# Designing a minibinder for an ECF sigma factor

The target is an RNA polymerase sigma-70 factor of the ECF subfamily, from Micromonosporaceae.

Target sequence: MPKPDLDHLATIAAAGDIGALNVLLVTVRPEVLRVCARLLPNREDAEEACQDTLLAVARGLPRFEGRSAFRTWMYRLAMNRARSAYRRSGPAGPTAGADGLADVADPRRVSVVATTRLDLIDALARLRPELAEAVALCDVLGLSYAEIAVLHHVPEGTVKSRIHQARRELRKLLTA

Starting binder: MSEEEKEKIREAFLEILKERREAAYKGGPEARRRFVRALLDFIAFEKNPEDYEGFTKEDLEELP

Backbone model:
């Protein structure tokens, strides 16, 4: 059976159909939770932000005018709630490190120095794009220098240089 | 999720990355942040494609 059209379902729910609203919220909850979990350091905070987002959808839906896709509007709500939750909670002590980032053995990798997705975005955005891309593919995705060299059509030595420069710049930014 | 859907999503990511990479070279901090957000989402997709089941290109462009 094809999935329901979220835009159509949202239109029906916005007109006051409580059944359509319930179906909409159940349908989108897993997706909202995934977005929140990408922005928050632990499951409890992500669950809370997800619940807040679903409430915001329900409360805001009568004013949703369909000028954008429902999914786009919903993601903006989820991002706003998750960012608010992050600022309230802040990075916790050693026991709440970002998933997988604190366990990396190589202290020079960018994933060791950033505790959340937002911190990682902020750090990488300070680099020139070619440096940010090379170091993220290496340190976060785990590609080899050779694989990155193929993807970017540059010599492997260029990839190595970009990654080493990116790590130096990130270290400066995070120790200042 | 089917391999066909994975390939479609990957191609959408690569298009977004190409466009935002070019914008980031010319733009300021916000253009760089948009590029980095797409980059990290692409990496997340490569690690766990099922997290992106049902996403269109427009959805991918609007991810936080």
């Amino acid at each position: 059976m094809p999935k329901p059209d979220l835009d159509h379902l949202a239109t029906i729910a916005a007109a006051g159909d409580i059944g359509a609203l319930n179906v909409l919220l159940v349908t989108v909850r897993p997706e909202v939770l995934r977005v929140c979990a990408r922005l928050l350091p632990n499951r409890e905070d992500a669950e809370e932000a997800c619940q807040d987002t679903l409430l915001a959808v329900a409360r805001g839906l009568p004013r949703f005018e369909g000028r954008s896709a429902f999914r786009t509007w919903m993601y903006r709500l989820a991002m706003n709630r998750a960012r608010s939750a992050y600022r309230r909670s802040g990075p916790a002590g050693p026991t709440a490190g970002a998933d997988g980032l604190a366990d990396v053995a190589d202290p020079r990798r960018v994933s060791v120095v950033a505790t959340t997705r937002l911190d990682l975005i902020d750090a990488l955005a300070r680099l020139r794009p070619e440096l940010a891309e090379a170091v993220a593919l290496c340190d976060v995705l785990g590609l080899s220098y050779a694989e990155i060299a193929v993807l970017h059509h540059v010599p492997e030595g260029t990839v190595k240089s970009r990654i080493h420069q990116a790590r130096r710049e990130l270290r400066k930014l995070l120790t200042a | 999720m089917s391999e066909e859907e994975k390939e479609k999503i990957r191609e959408a990511f690569l298009e977004i990355l190409k466009e935002r990479r070019e914008a980031a070279y010319k733009g300021g901090p916000e253009a760089r942040r948009r590029f980095v957000r797409a980059l990290l989402d692409f990496i997340a997709f490569e690690k766990n494609p099922e997290d992106y089941e049902g996403f269109t290109k427009e959805d991918l462009e609007e991810l936080p």

Every structure and binding outcome here is a computer prediction, and none has been measured.

## 1. R32E/K47W/Y52W

Binder R32 rests on target A125 and hydrogen-bonds to the R126 backbone, while binder K47 does likewise with target L141 and the V140 backbone. Binder Y52 hydrogen-bonds to target R38. What happens if all three change?

The modelled interaction gets much weaker, with no reliable placement of the binder. Lost hydrogen bonds or tryptophan's bulk could be responsible. The starting design remains the reference, the best so far.

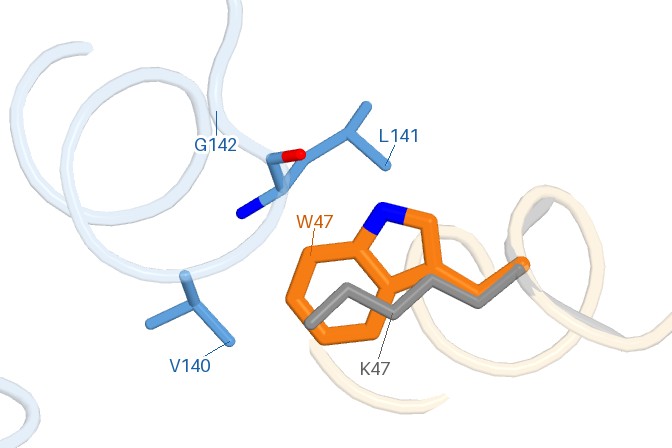
K47W overlaid on the reference pose near target V140 and L141, with the old side chain gray, the new one orange and target residues blue. Only one of the repeated predictions is pictured each time, with dashes for its possible hydrogen bonds; a bond that most other predictions lack is treated as absent in the text.

## 2. L39F

In the binder's second helix, L39 lies against target E133 and A136. How does an aromatic ring fare there?

This replacement alone is predicted to impair binding severely, leaving the docking uncertain. The space probably fits leucine better than a broad, rigid ring.

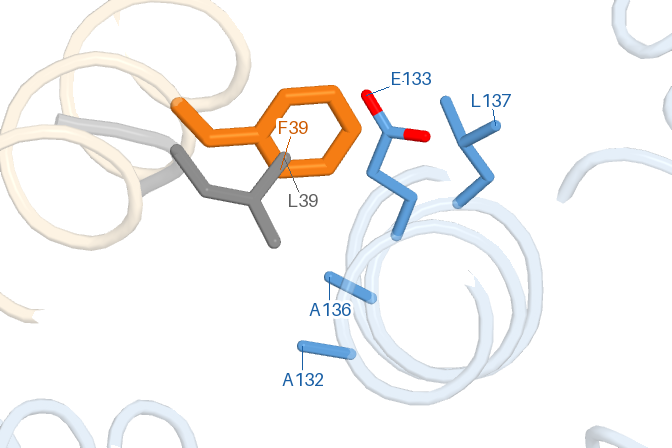
L39F beside target A132, E133, A136 and L137.

## 3. R32K/D41N/K47M

Binder D41 forms a salt bridge with target R117, and binder R32 and K47 reach the target's backbone. What do these three replacements do?

Predicted binding is essentially unchanged, so the reference stays. K32 and M47 still touch target A125 and L141 without the backbone hydrogen bonds, and N41 only grazes R117. A new salt bridge from binder D59 to target R76 may help offset the losses.

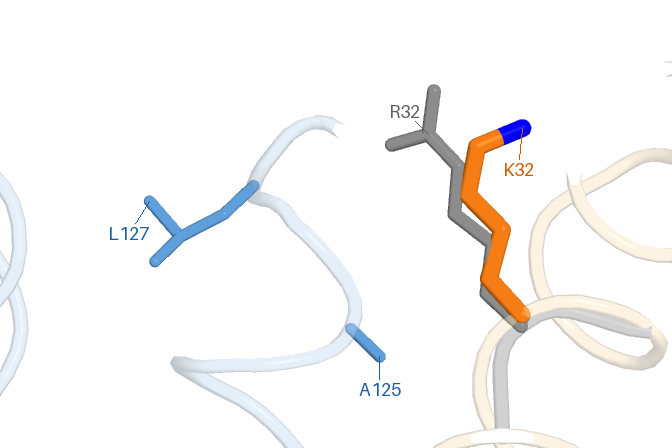
R32K near target A125 and L127, with the old binder overlaid on the new pose.

## 4. R32F/A44L

Binder R32 meets target A125 and R126, whereas binder A44 has no consistent partner. What comes of making both more hydrophobic?

The modelled interaction weakens sharply, and no dependable pose emerges. Either larger hydrophobic group might crowd its surroundings, but the variant cannot separate them.

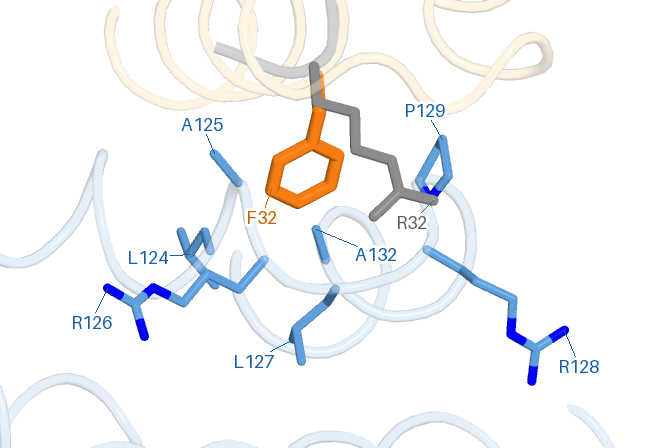
R32F overlaid on the reference pose near target A125, R126 and P129.

## 5. L39M/D59K/L63E

Binder L39 touches target E133 and A136, binder D59 pairs with target R71, and binder L63 leans on target Y75. How do a flexible methionine and two altered charges fare?

They are predicted to impair binding greatly, with no trustworthy pose. Lysine could repel R71, glutamate may suit Y75 poorly, and methionine may fit less snugly than leucine.

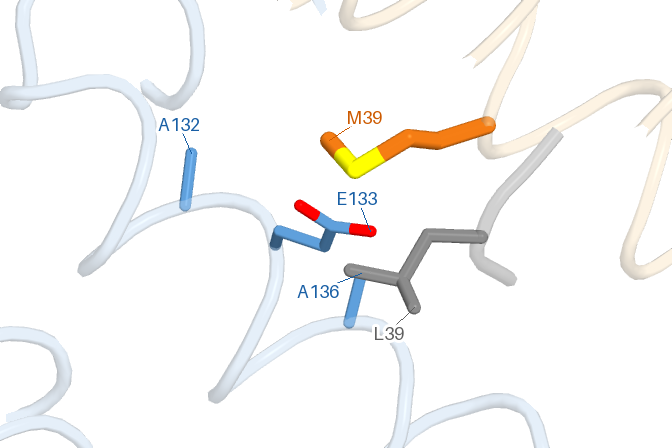
L39M beside target A132, E133 and A136.

## 6. R32K/F35Y

Binder F35 sits against target P129 and E133, near R32's contact with target A125. What follows from adding a hydroxyl to the ring and swapping arginine for lysine?

The modelled interaction becomes far weaker, and the binder's position is unresolved. Since variant 3 tolerates K32, suspicion falls on the hydroxyl, though F35Y is never tested alone.

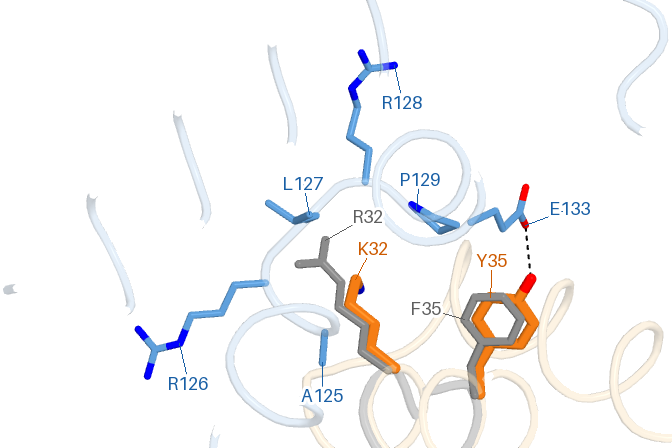
R32K/F35Y near target A125, P129 and E133.

## 7. E46K/K47F/G54L

Binder E46 and K47 both touch target L141, with K47 also bonding to the V140 backbone. Binder G54, in a loop, just brushes target R71. What is the effect of replacing all three?

Binding is predicted to suffer heavily, and no convincing pose is found. A bulky ring by L141, the charge reversal or a stiffer loop could each contribute.

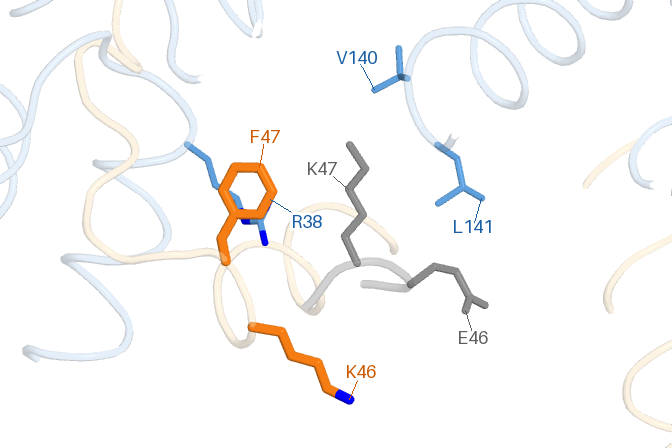
K47F and E46K overlaid on the reference pose near target R38, V140 and L141.

## 8. R32K/Y52L

Binder R32 bonds to the backbone of target R126, and binder Y52 to target R38. Which way does this pair move the prediction?

The modelled interaction gets weaker. K32 keeps only its contact with A125, and L52, with no hydroxyl, scarcely reaches R38. The binder shifts, and its tail loses contacts with target Y75 and R117, which may add to the cost.

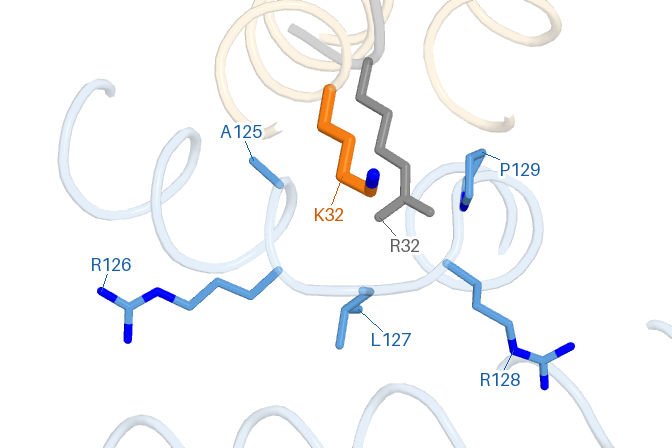
R32K near target A125, R126 and P129.

## 9. D41N

Binder D41, in the second helix, is salt-bridged to target R117. What does a neutral amide do on its own?

It is predicted to improve binding, and this variant becomes the reference. N41 hydrogen-bonds to R117, the pose shifts, and binder Y25 comes to rest on target E130, while some other contacts lapse. The amide may permit a better overall seating. Its companions in variant 3 could have masked that benefit.

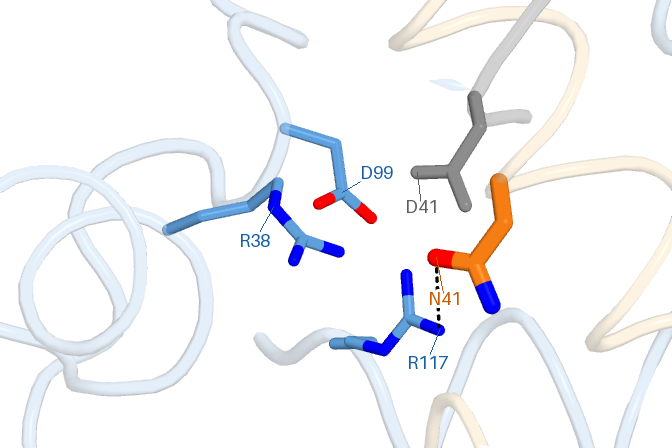
D41N near target R38, D99 and R117.

## 10. P29E/D59H

Binder P29, in the second helix, has no steady partner, and binder D59 now only skims target T72, R76 and M79. What happens when both change?

The modelled interaction gets stronger, and both replacements join the reference. E29 stays clear of the target and H59 hardly touches T72, so their contacts do not explain the gain. Elsewhere, binder R32 acquires a hydrogen bond to the target A125 backbone.

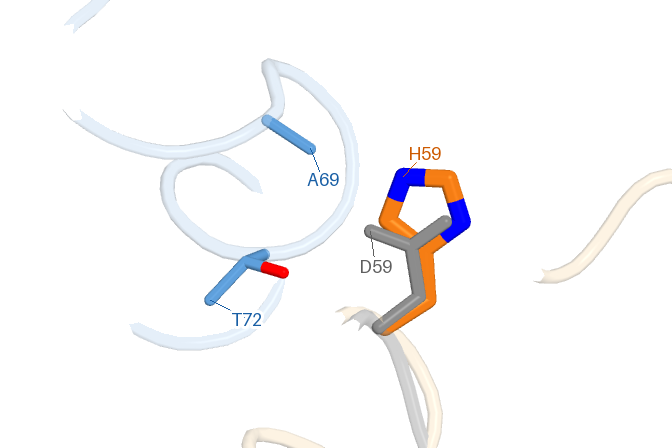
D59H near target A69 and T72, with the old binder overlaid on the new pose.

## 11. R21H/R32Q/E53Q

Binder R21, in the first helix, forms a salt bridge with target E133. Binder R32 holds target A125, and binder E53 grazes target K3. How does removing these charges play out?

It is predicted to impair binding drastically, leaving no credible pose. Histidine, shorter and mostly neutral, probably cannot sustain the E133 bridge, but the other replacements may matter too.

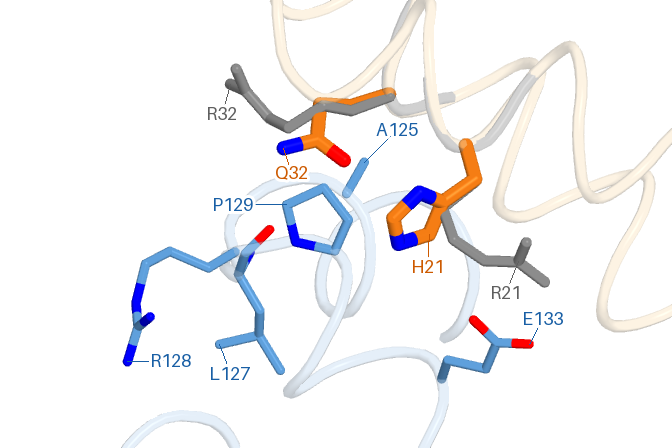
R32Q and R21H overlaid on the reference pose near target A125, P129 and E133.

## 12. R33E/F42W/E46P

All three lie in the binder's second helix: R33 pairs with target D122, F42 brushes target L137, and E46 touches target L141. What does this combination do?

The modelled interaction is far weaker, and the binder cannot be placed reliably. Glutamate would be expected to repel D122, proline could distort the helix, and tryptophan may not fit.

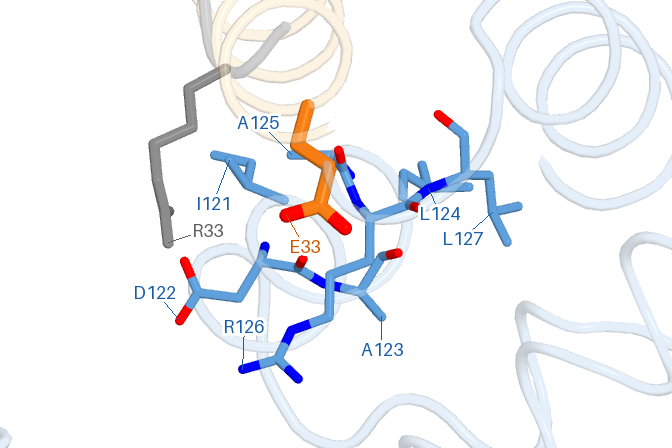
R33E overlaid on the reference pose near target I121, D122 and A125.

## 13. E62Y/L63M/P64M

At the binder's end, E62 touches target T72 and L63 touches target Y75. P64 lies on target Y75 and M79, its backbone bonding to R117. How does a more hydrophobic tail fare?

Predicted binding drops steeply. M63 keeps Y75, but Y62 and M64 find no lasting partners, and in the shifted pose binder N41 loses its bond to R117. The tail seems to lose its anchorage.

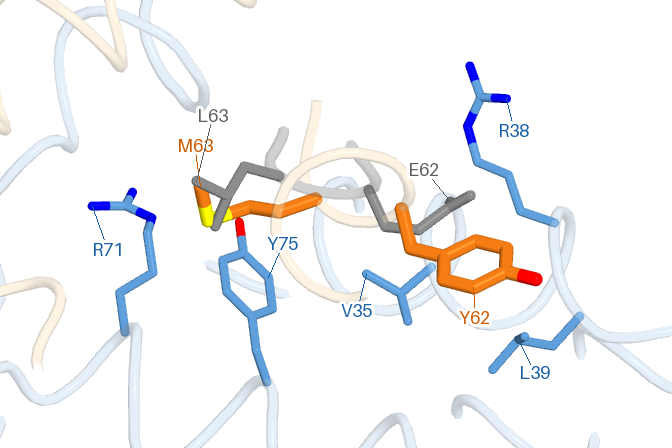
E62Y/L63M near target V35, R38 and Y75, with the old binder overlaid on the new pose.

## 14. D51P/F55L/L63Y

In the binder's loops, D51 forms a salt bridge with target R34, while F55 and L63 both touch target Y75. What results from changing them together?

The set is predicted to improve binding and enters the reference. Y63 spreads across target V35, R38 and Y75. The P51 backbone bonds to target K3, L55 rests on K3, and binder E53 reaches the target M1 backbone. Broader coverage plausibly helps, though no single replacement can take the credit.

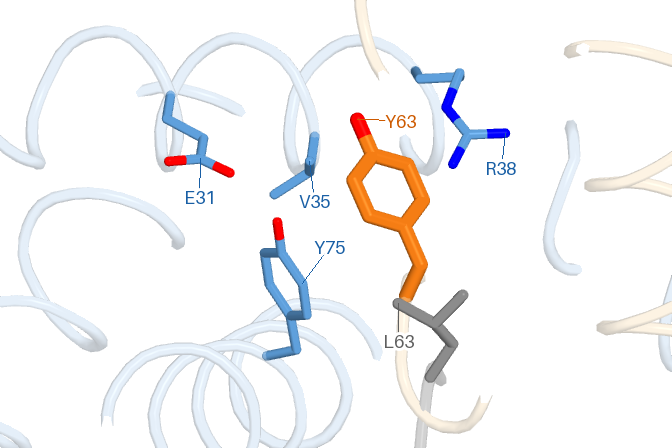
L63Y beside target E31, V35, R38 and Y75.

## 15. F35I

Binder F35 still lies against target P129 and E133. How does a branched aliphatic side chain compare?

The modelled interaction gets much weaker. I35 makes no steady contact, the pose moves, and binder Y25 and I43 lose target P129 and L137, respectively. Taken with variant 6, this suggests that the site prefers a flat, wholly nonpolar ring.

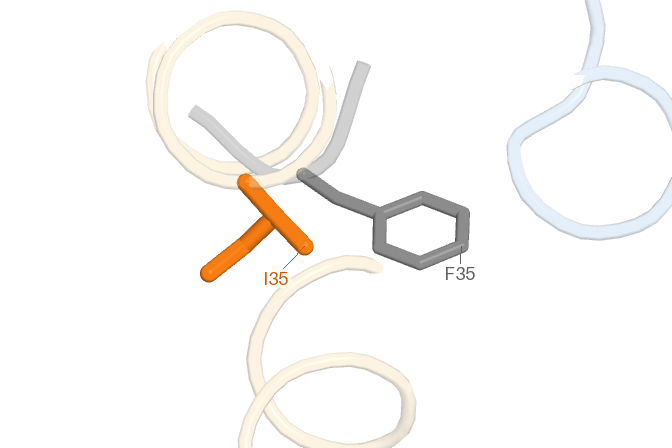
F35I with the old binder overlaid on the new pose and no target residue close enough to draw.

## 16. N41D/I43V/E58D

Binder N41 hydrogen-bonds to target R38 and R117, and binder I43 nestles among target A136, L137, V140 and L141. Binder E58 bonds to target T72 and the A69 backbone. What do a restored charge and two shorter side chains bring?

They are predicted to impair binding greatly, so the reference stands. In a shifted pose, D41 forms salt bridges with both arginines, but V43 keeps only V140 and L141, and D58 loses its hold. Shorter reach is a likely cause, and variant 9 suggests aspartate at 41 also contributes.

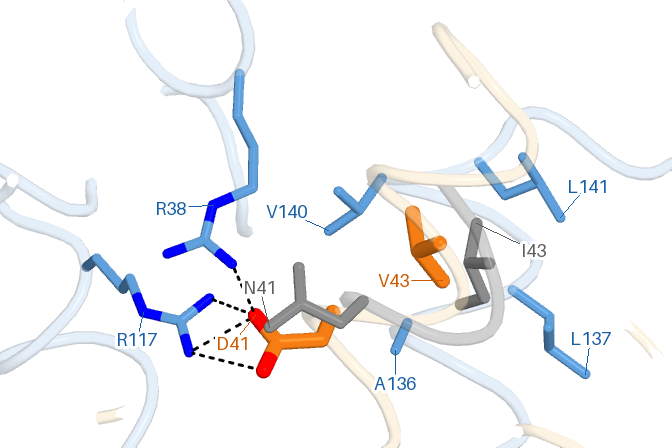
I43V and N41D near target R38, R117, A136, L137, V140 and L141.

## What the predictions favor

The best design is variant 14, carrying P29E/D41N/D51P/F55L/D59H/L63Y. It has a confidently modelled interface and is predicted to bind far more strongly than the start.

Final binder: MSEEEKEKIREAFLEILKERREAAYKGGEEARRRFVRALLNFIAFEKNPEPYEGLTKEHLEEYP

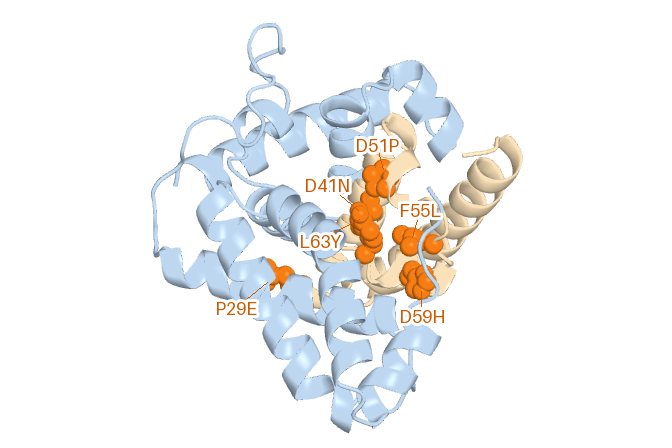
The final complex, with the target pale blue, the binder pale orange and side chains that differ from the start as orange spheres.

The predictions favor a closely fitted nonpolar face on the binder's second helix. Binder F35 covers target P129 and E133, L39 meets A136, V36 and L40 lie on I121 and L124, and I43 fills the patch around L137 and V140. Phenylalanine at 35 and leucine at 39 have the most direct support, since F35I and L39F each weaken the modelled interaction sharply on their own.

Around that face, the favored design pairs binder R21 and R33 with target E133 and D122, while binder R32 and K47 reach the target's backbone. Neutral asparagine is preferred at binder position 41, even beside the target's arginines. Further along, binder E58 and E62 engage target T72, and Y63 and P64 cover target V35 and Y75, although the evidence here comes from combined replacements.

The predictions argue against resizing the core side chains. More tentatively, they disfavor reversing paired charges, putting aromatic rings at binder positions 32 or 47, and placing proline within the second helix.